The starting design is a 69-residue, four-helix minibinder that lies across the strands and adjoining loops of its target, a TfoX/Sxy family protein from Azohydromonas. All structures and binding outcomes here are computed predictions, not experimental measurements.

Target sequence: MPTAIPEFIAHTIEQMSALGGVQAKKMFGGWGLFKDGLMFAVVIQDELYFKVDDENLARFESRHLKPFTYEAKGRQVALRYFQAPAETLEDPHAMAEWAANAWACALRNRKPAKPPKAPKATKPPKASAARR

Starting design: DDSEEKVKELFERLKEADEKGENIKELIKENKDESKELLFFLKDNGLYEYNDEIEGLAIYIIFVLKQLD

Modelled complex:
């Protein structure tokens, strides 16, 4: 079923025209931006975030861009998505550079690996009633 | 055990609400402790690495929880 793409998402993708092939997918309160089936960016409440790894981390840290990090009870979760520089939404040349960088990150980290267990609250369906 | 069941139940509630287009921000806020447990469960089991949808959920949970601090 088609989902209407918000104006901010459409603008963001248009700013990424130099990279090309960017598709938006609605995801839990936000949007994922994909190219060739790999997510390289997310948008939440009109804020853009890019995928990061050890190879491009310094680029984000030098600009004081922050990741998604949460800390509680002496434990920390740090996700590899950092704020995009504000100029990317205003300047398509800046967007071209930063989006390509994040895309390269997604390619470096592509995993054809076996899936781990997913969280599930249900038991297998009863055989007599369901086959799917 | 009980914690794992509550975490899995919350995950299904969030998924169902999102599929219906409902605002899951309030569901996370109303279930703060379970949402933190879900976040750490996803980390402990390495689930973000293999599923972009799950990674998106973790990102949004963090986004919401940080607003509550």
């Amino acid at each position: 079923m088609p989902t209407a793409i918000p104006e901010f998402i459409a603008h963001t993708i248009e700013q990424m025209s130099a990279l090309g092939g960017v598709q938006a997918k609605k995801m839990f309160g936000g949007w994922g931006l994909f190219k060739d089936g790999l997510m390289f960016a997310v948008v939440i409440q009109d804020e853009l975030y890019f995928k990061v790894d050890d190879e491009n981390l310094a680029r984000f840290e030098s600009r004081h861009l922050k990741p998604f990090t949460y800390e509680a009870k002496g434990r920390q979760v740090a996700l590899r998505y950092f704020q995009a520089p504000a100029e990317t939404l205003e300047d398509p040349h800046a967007m071209a550079e930063w989006a390509a960088n994040a895309w390269a990150c997604a390619l470096r980290n592509r995993k054809p690996a076996k899936p781990p267990k997913a969280p599930k609250a249900t038991k297998p369906p009863k055989a007599s009633a369901a086959r799917r | 055990d009980d914690s794992e069941e509550k975490v899995k139940e919350l995950f299904e509630r969030l998924k169902e609400a999102d599929e219906k287009g409902e605002n899951i921000k309030e569901l996370i806020k109303e279930n703060k402790d379970e949402s933190k447990e879900l976040l750490f469960f996803l980390k402990d089991n390495g689930l973000y690495e293999y599923n972009d949808e799950i990674e998106g959920l973790a990102i949004y949970i963090i986004f919401v929880l940080k607003q509550l601090d």

Helix 4 makes the broadest contact, setting its Ile59 and Ile62 into a hydrophobic patch that includes target Phe68 and Leu79. Helix 3 runs alongside, over target Tyr70, Arg75 and Val77. Target Phe28, on a loop, is met by side chains from helices 1, 2 and 4. Each trial makes substitutions in the template, the best binder so far.

Trial 1 changes Asp18 to Asn, Lys36 to Glu and Asn51 to Ser. Asp18 touches target Phe28 and hydrogen-bonds to its backbone, Lys36 rests on target Tyr70, and Asn51 has no stable partner. The variant outperforms the start in silico and becomes the template. Glu36 adds a hydrogen bond to target Tyr70 and a salt bridge to target Lys73, while Asn18 loses the backbone bond. Placing an acid beside that lysine probably helps, though its effect is not isolated.

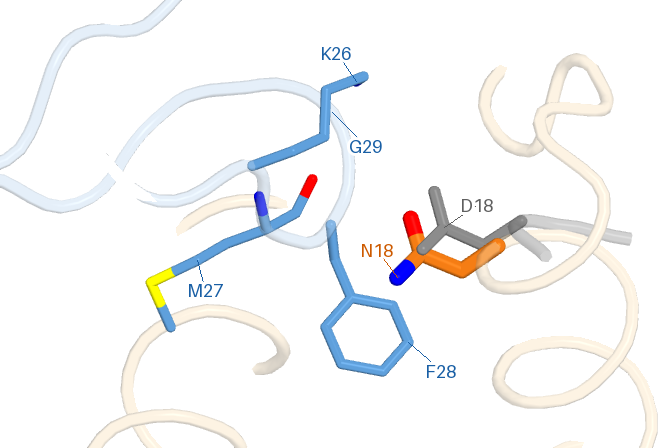
Asp18 to Asn beside target Met27, Phe28 and Gly29, with the old side chain gray, the new one orange and target residues blue. These views use one predicted model apiece and draw its polar contacts as dashes; the text goes by what most predictions agree on, which may be fewer bonds.

Trial 2 takes Glu49 to Phe, Ile59 to Pro and Ile62 to His. Glu49 only grazes target Lys111, whereas both isoleucines lie against target Phe68 and Leu79. In silico, this design underperforms severely. It cannot be placed reliably on the target. Proline likely disrupts helix 4, and histidine brings polarity to a hydrophobic surface.

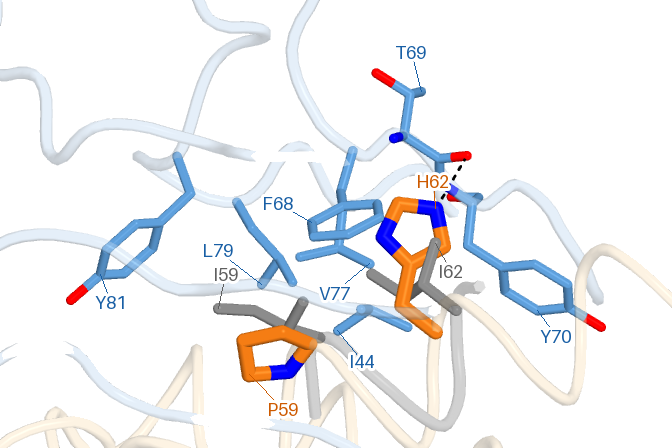
Ile59 to Pro and Ile62 to His, with target Phe68, Tyr70, Leu79 and Tyr81.

In trial 3 the substitutions are Leu14 to Asn, Phe40 to Gln and Asp44 to Tyr. Leu14 brushes target Phe28, Phe40 covers target Ala72, Arg75 and Val77, and Asp44 pairs with that arginine. The result underperforms by a wide margin in silico. Gln40 and Tyr44 both hydrogen-bond to target Arg75, apparently a poor exchange for hydrophobic cover and a salt bridge. Asn14 may also weaken the binder's core.

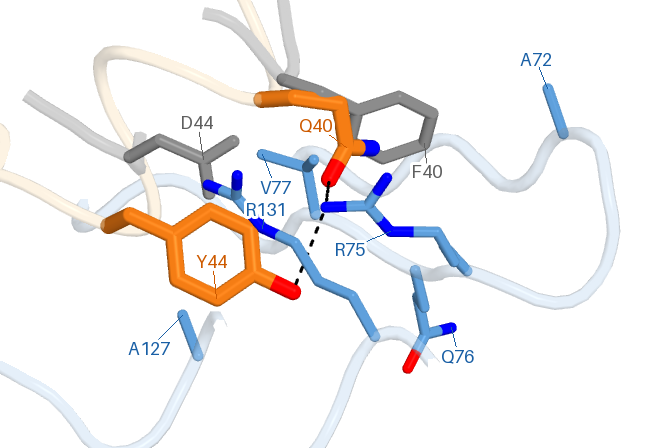
Phe40 to Gln and Asp44 to Tyr near target Ala72, Arg75 and Val77.

Trial 4 changes Leu14 to Gln, Lys15 to Tyr and Tyr50 to Ala. Lys15 leans on target Phe28, which Leu14 just reaches, and Tyr50 skims target Lys111. This combination underperforms in silico. Tyr15 keeps the contact and binder Asn18 gains a backbone hydrogen bond to target Phe28, so the interface offers little explanation. The cost may lie within the binder's fold.

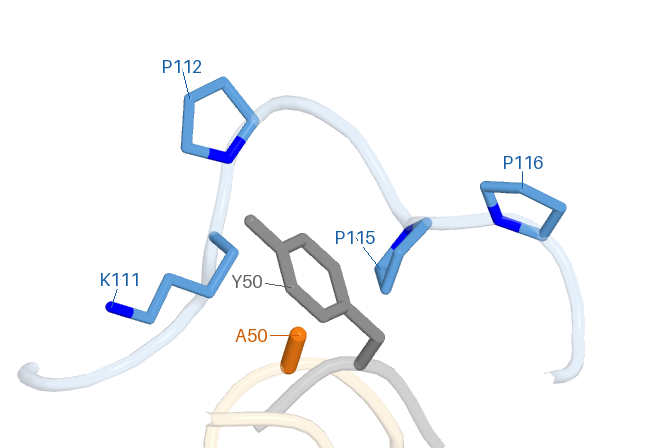
Tyr50 to Ala, with target Lys111, Pro112, Pro115 and Pro116.

Trial 5 brings Lys43 to Tyr, Glu53 to Met and Asp69 to Gln. Lys43 touches target Val77 and bonds to the backbone of target Gln76, close to the like charge of target Arg75. Glu53 lies on target Phe28, and Asp69 grazes target Tyr70. The design outperforms the template in silico and replaces it. Tyr43 spans target Val77 and Leu79, Met53 covers target Met27 and Phe28, and Gln69 rests on target Tyr70 while bonding to the backbone of target Glu71. Less repulsion and better hydrophobic matching could both contribute.

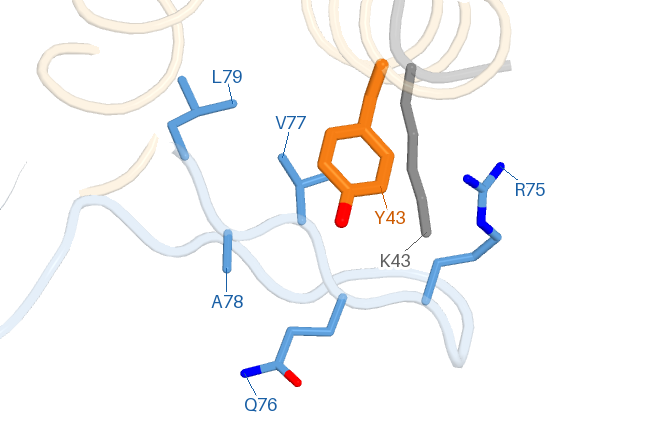
Lys43 to Tyr along the target stretch from Arg75 to Leu79.

Trial 6 alters helix 4 with Met53 to Ile, Leu57 to Ile and Ile59 to Phe. Met53 and Leu57 share target Phe28, while Ile59 sits among target Val42, Phe68, Leu79 and Tyr81. It underperforms heavily in silico. Phe59 additionally reaches target Ile44 and Tyr49, but Ile53 loses target Met27 and binder Tyr43 leaves target Leu79. The ring may be too bulky to let its neighbors settle.

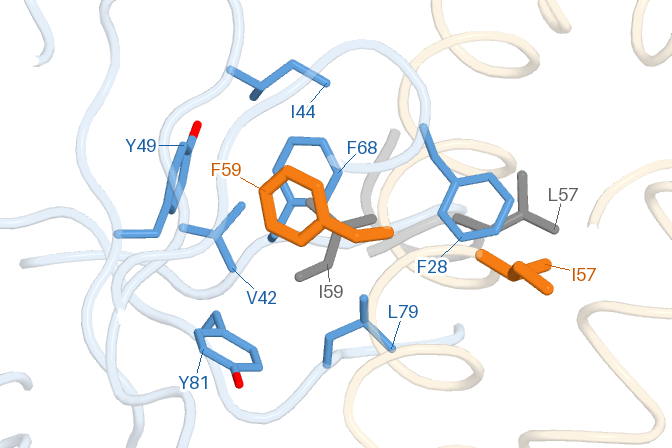
Ile59 to Phe and Leu57 to Ile, with target Phe28, Val42, Tyr49 and Phe68.

Trial 7 combines Lys15 to Pro, Asn18 to His, Asn45 to Gln and Gly46 to Val. Asn18 and, marginally, Lys15 touch target Phe28; the others have no lasting contact. In silico the variant underperforms. Pro15 and His18 both meet target Phe28, but binder Tyr60 comes off target Ile44. Backbone strain is plausible, with proline entering a helix and valine replacing a flexible loop glycine.

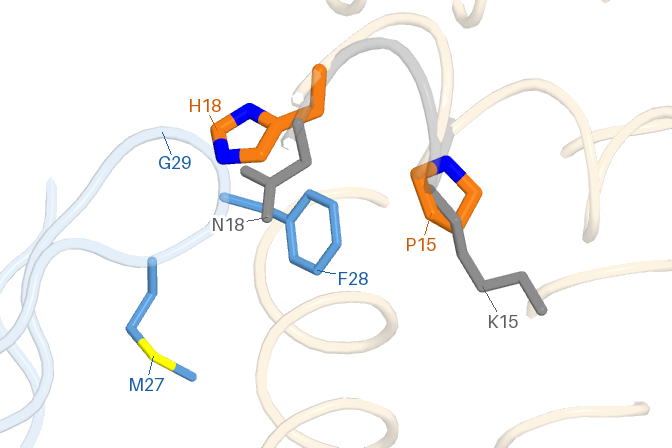
Asn18 to His and Lys15 to Pro beside target Met27, Phe28 and Gly29.

Trial 8 changes Glu4 to Lys, Glu36 to Asp and Leu65 to Val. Glu4 is off the interface, Glu36 and Leu65 both contact target Tyr70, and Glu36 also pairs with target Lys73. The set underperforms in silico. Both shortened residues still touch the tyrosine, but Asp36 meets the lysine without a salt bridge, suggesting that reach matters as well as charge.

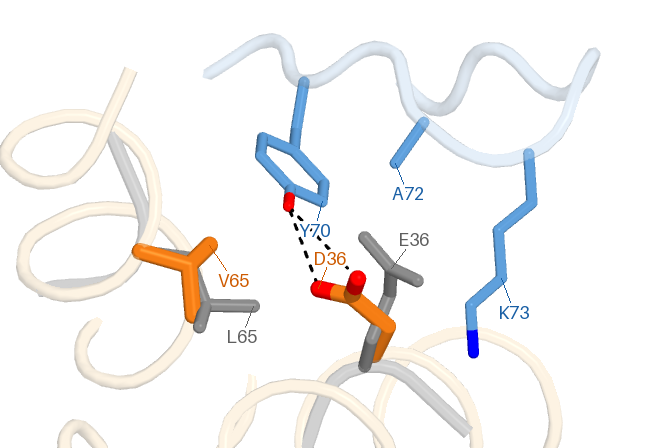
Glu36 to Asp and Leu65 to Val, with target Tyr70, Ala72 and Lys73.

Trial 9 takes Gly21 to Arg, Glu37 to Gln and Met53 to Val. Of these, only Met53 steadily engages the target, at its Met27 and Phe28. The resulting binder underperforms in silico. Val53 keeps both partners and Arg21 finds target Thr3, although binder Phe63 loses target Phe68. The contacts give no clear cause; valine's poor fit to helices and the lost glycine are candidates.

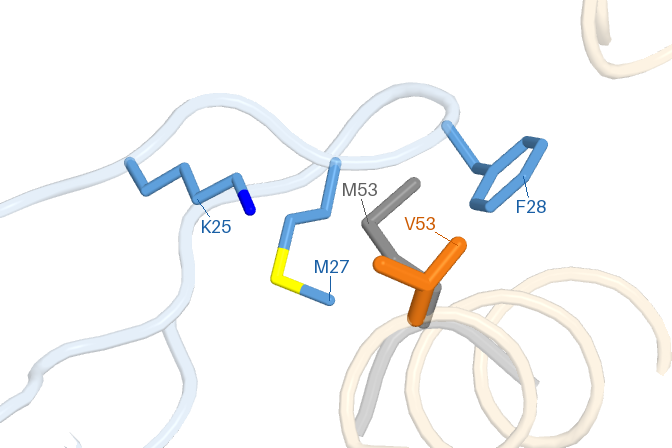
Met53 to Val near target Lys25, Met27 and Phe28.

Trial 10 makes four substitutions: Glu4 to Met, Glu49 to Lys, Tyr50 to Gln and Phe63 to Tyr. Glu4 has no partner, Glu49 skims target Arg80 and Lys111, Tyr50 touches target Pro116, and Phe63 lies against target Ile44, Gln45 and Phe68. Together they outperform the template in silico, and all are carried forward. Tyr63 keeps the same neighbors, Lys49 lies along target Arg80, and binder Asp52 regains a hydrogen bond to the backbone of target Met39. Helix 4 may seat better, but no single substitution can be credited.

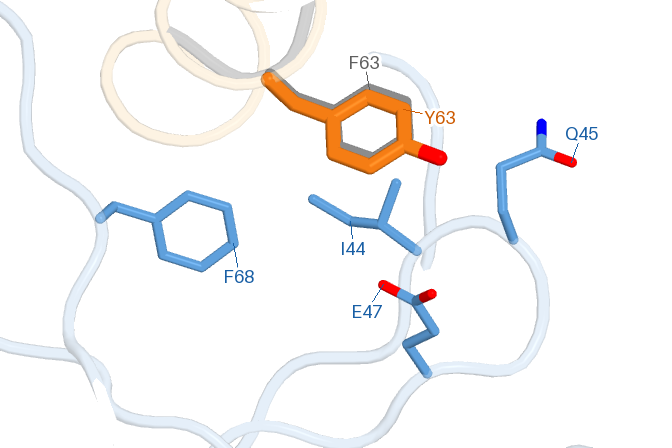
Phe63 to Tyr among target Ile44, Gln45, Glu47 and Phe68.

Trial 11 changes Lys15 to Phe, Glu36 to Trp and Tyr48 to Phe. Lys15 brushes target Phe28, Glu36 bonds to target Tyr70 and Lys73, and Tyr48 contacts target Leu79 and Arg80. This version underperforms in silico. Both phenylalanines find hydrophobic partners, but Trp36 merely rests against target Lys73. Losing the glutamate's polar bonds is a likely cost, consistent with trials 1 and 8.

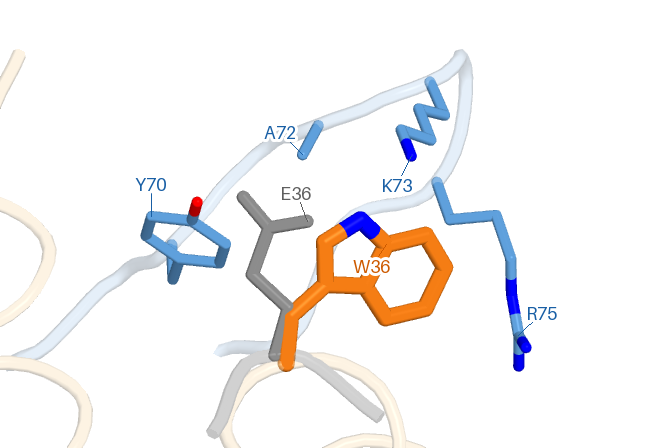
Glu36 to Trp, with target Tyr70, Ala72, Lys73 and Arg75.

In trial 12 come Leu14 to Lys, Phe40 to Lys, Asp52 to Leu and Leu57 to Val. Leu57 and, faintly, Leu14 touch target Phe28; Phe40 covers target Tyr70, Arg75 and Val77; Asp52 meets target Phe34 and Met39. The design underperforms drastically in silico. No dependable binding arrangement emerges. A lysine beside target Arg75 may be repelled, and Leu52 has no side-chain oxygen for hydrogen bonding.

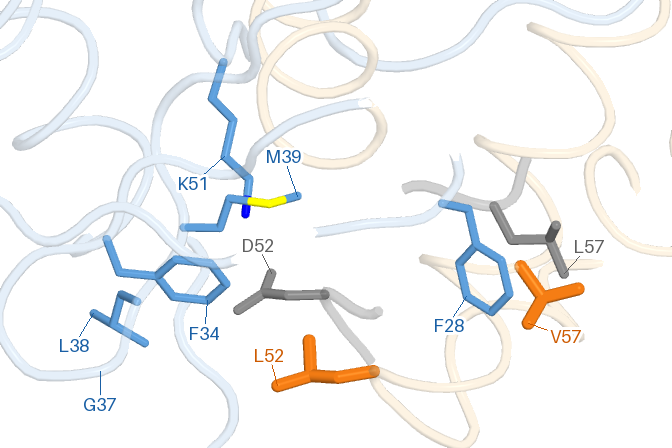
Asp52 to Leu and Leu57 to Val, superimposed on the template's pose, with target Phe28, Phe34 and Met39.

Trial 13 changes Lys8 to Ile, Glu22 to Ile and Asn23 to Asp, all at positions without stable target contacts. It performs about level with the template in silico and is not adopted. The new residues also stay clear of the target, which probably explains the tolerance.

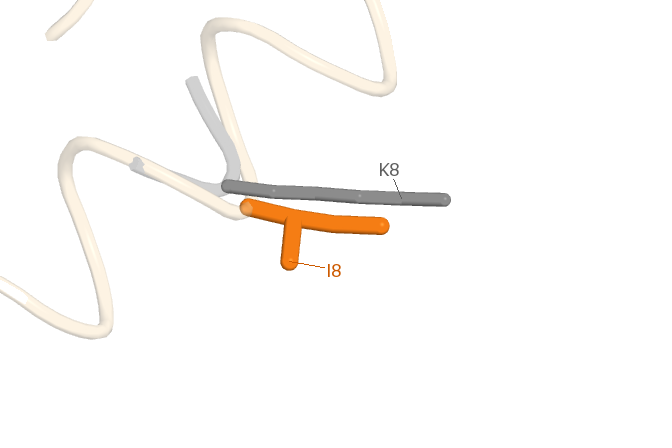
Lys8 to Ile, with no target residue near enough to draw.

Trial 14 takes Asn18 to Val, Met53 to Phe and Ala58 to Leu. Asn18 and Met53 contact target Phe28, and Ala58 just reaches target Leu79. In silico it underperforms badly. Leu58 now presses on that leucine while binder Tyr48 loses it, Phe53 misses target Met27, and binder Tyr60 leaves target Ile44. The added bulk may shift helix 4.

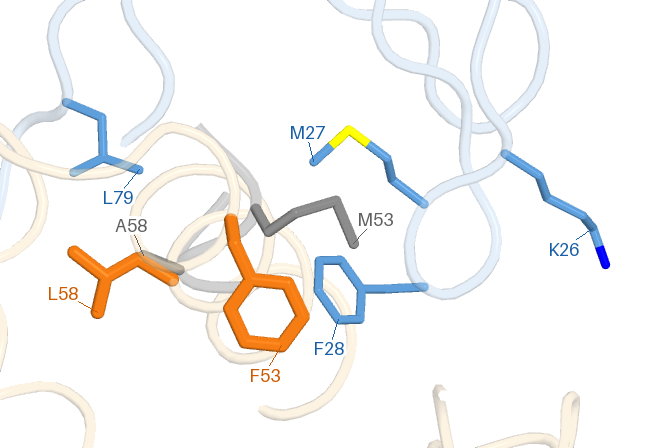
Met53 to Phe and Ala58 to Leu, with target Met27, Phe28 and Leu79.

Trial 15 combines Ile24 to Val, Glu37 to Lys, Gln50 to Ser and Ile59 to Leu. Ile24 touches target Phe28, Glu37 now pairs with target Lys73, Gln50 grazes target Lys111, and Ile59 fills the hydrophobic patch. The variant roughly matches the template in silico, so the template stays. Leu59 keeps the isoleucine's partners, and Val24 adds a backbone hydrogen bond with target Phe28. The salt bridge from position 37 disappears, so it seems either dispensable or compensated.

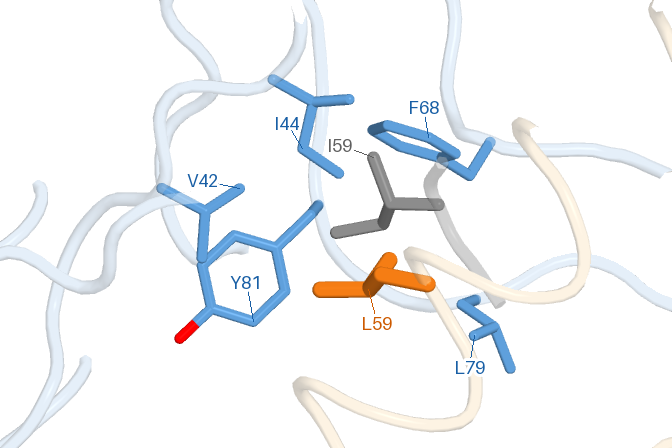
Ile59 to Leu among target Val42, Ile44, Phe68, Leu79 and Tyr81.

Trial 16 changes Asp52 to Trp, Leu57 to Met and Ala58 to Ile. Asp52 bonds to the backbone of target Met39, Leu57 lies on target Phe28, and Ala58 brushes target Leu79. These substitutions underperform in silico. Each new residue keeps its predecessor's neighbors, but Trp52 lacks the hydrogen bond and binder Met53 loses target Met27. Crowding along helix 4 is a reasonable reading.

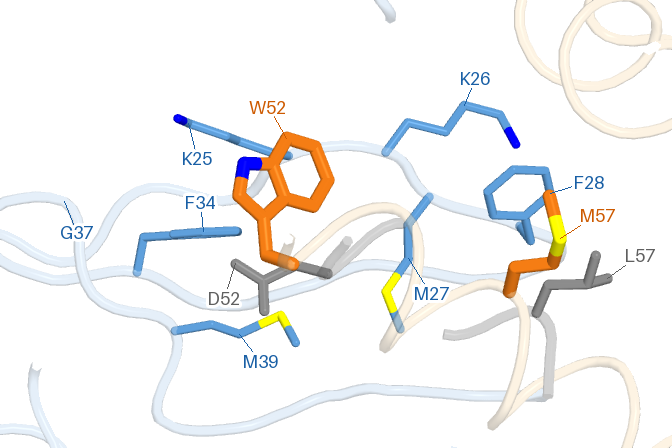
Asp52 to Trp and Leu57 to Met near target Met27, Phe28, Phe34 and Met39.

Trial 17 brings Asp52 to Asn, Glu55 to Asp and Gly56 to Ala. Asp52 holds its backbone bond, Glu55 pairs with target Arg80 and touches target Tyr81, and Gly56 skims target Met27, Phe28 and Met39. The design underperforms in silico. Asn52 loses the bond, Asp55 switches its salt bridge to target Lys51, and Ala56 contacts target Met27. This stretch appears sensitive to even small changes in geometry or charge.

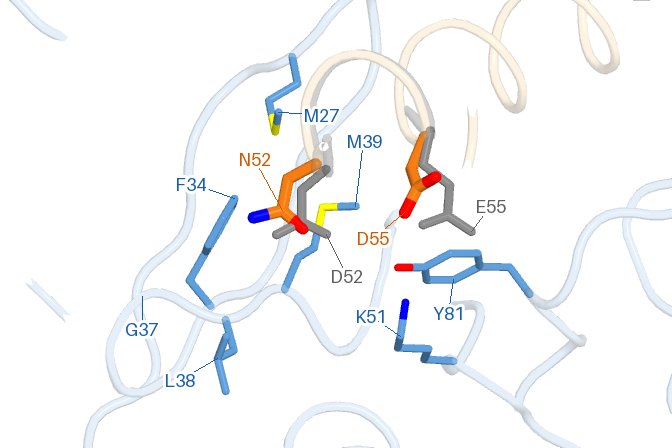
Asp52 to Asn and Glu55 to Asp, with target Phe34, Met39, Lys51 and Tyr81.

The best design overall comes from trial 10 and carries the substitutions of trials 1, 5 and 10. It far outperforms the start in silico, with a confidently predicted interface.

Final design: DDSMEKVKELFERLKEANEKGENIKELIKENKDESEELLFFLYDNGLYKQSDMIEGLAIYIIYVLKQLQ

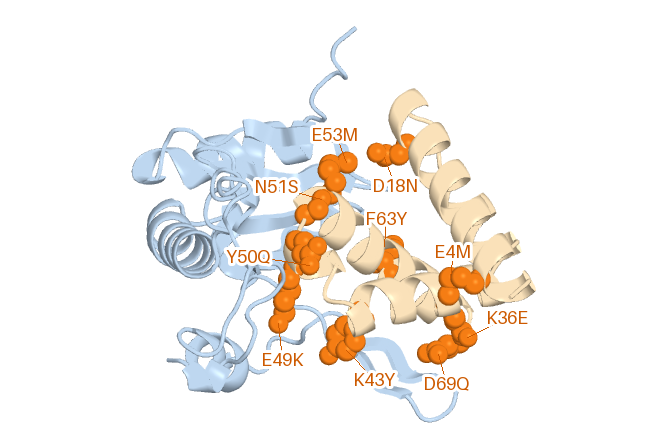
The final complex, with the target pale blue, the binder pale orange and side chains that differ from the start as orange spheres.

Against this target, the predictions favor closely fitted hydrophobic side chains with well-placed acids around them, though grouped substitutions make each preference an inference. At the center, binder position 59 suits Ile or Leu against target Val42, Phe68, Leu79 and Tyr81, supported by binder Ile62 and aromatic rings at 60 and 63. The target's Met27 and Phe28 are best met by a flexible Met53, with binder Asn18, Ile24 and Leu57 also surrounding the ring. Binder Phe40, Tyr43 and Tyr48 provide aromatic cover along the target strand bearing Val77 and Leu79.

Among polar contacts, the predictions favor a full-length Glu36 for target Tyr70 and Lys73, Asp44 for target Arg75, and Glu55 for target Arg80. Binder Asp52, Lys66 and Gln69 supply hydrogen bonds to the target's backbone. The predictions disfavor designs with proline inside helices, polar replacements for binder Leu14, positive charge beside target Arg75, or extra bulk at binder positions 52, 58 and 59, where a larger side chain can keep or add contacts while its neighbors lose theirs.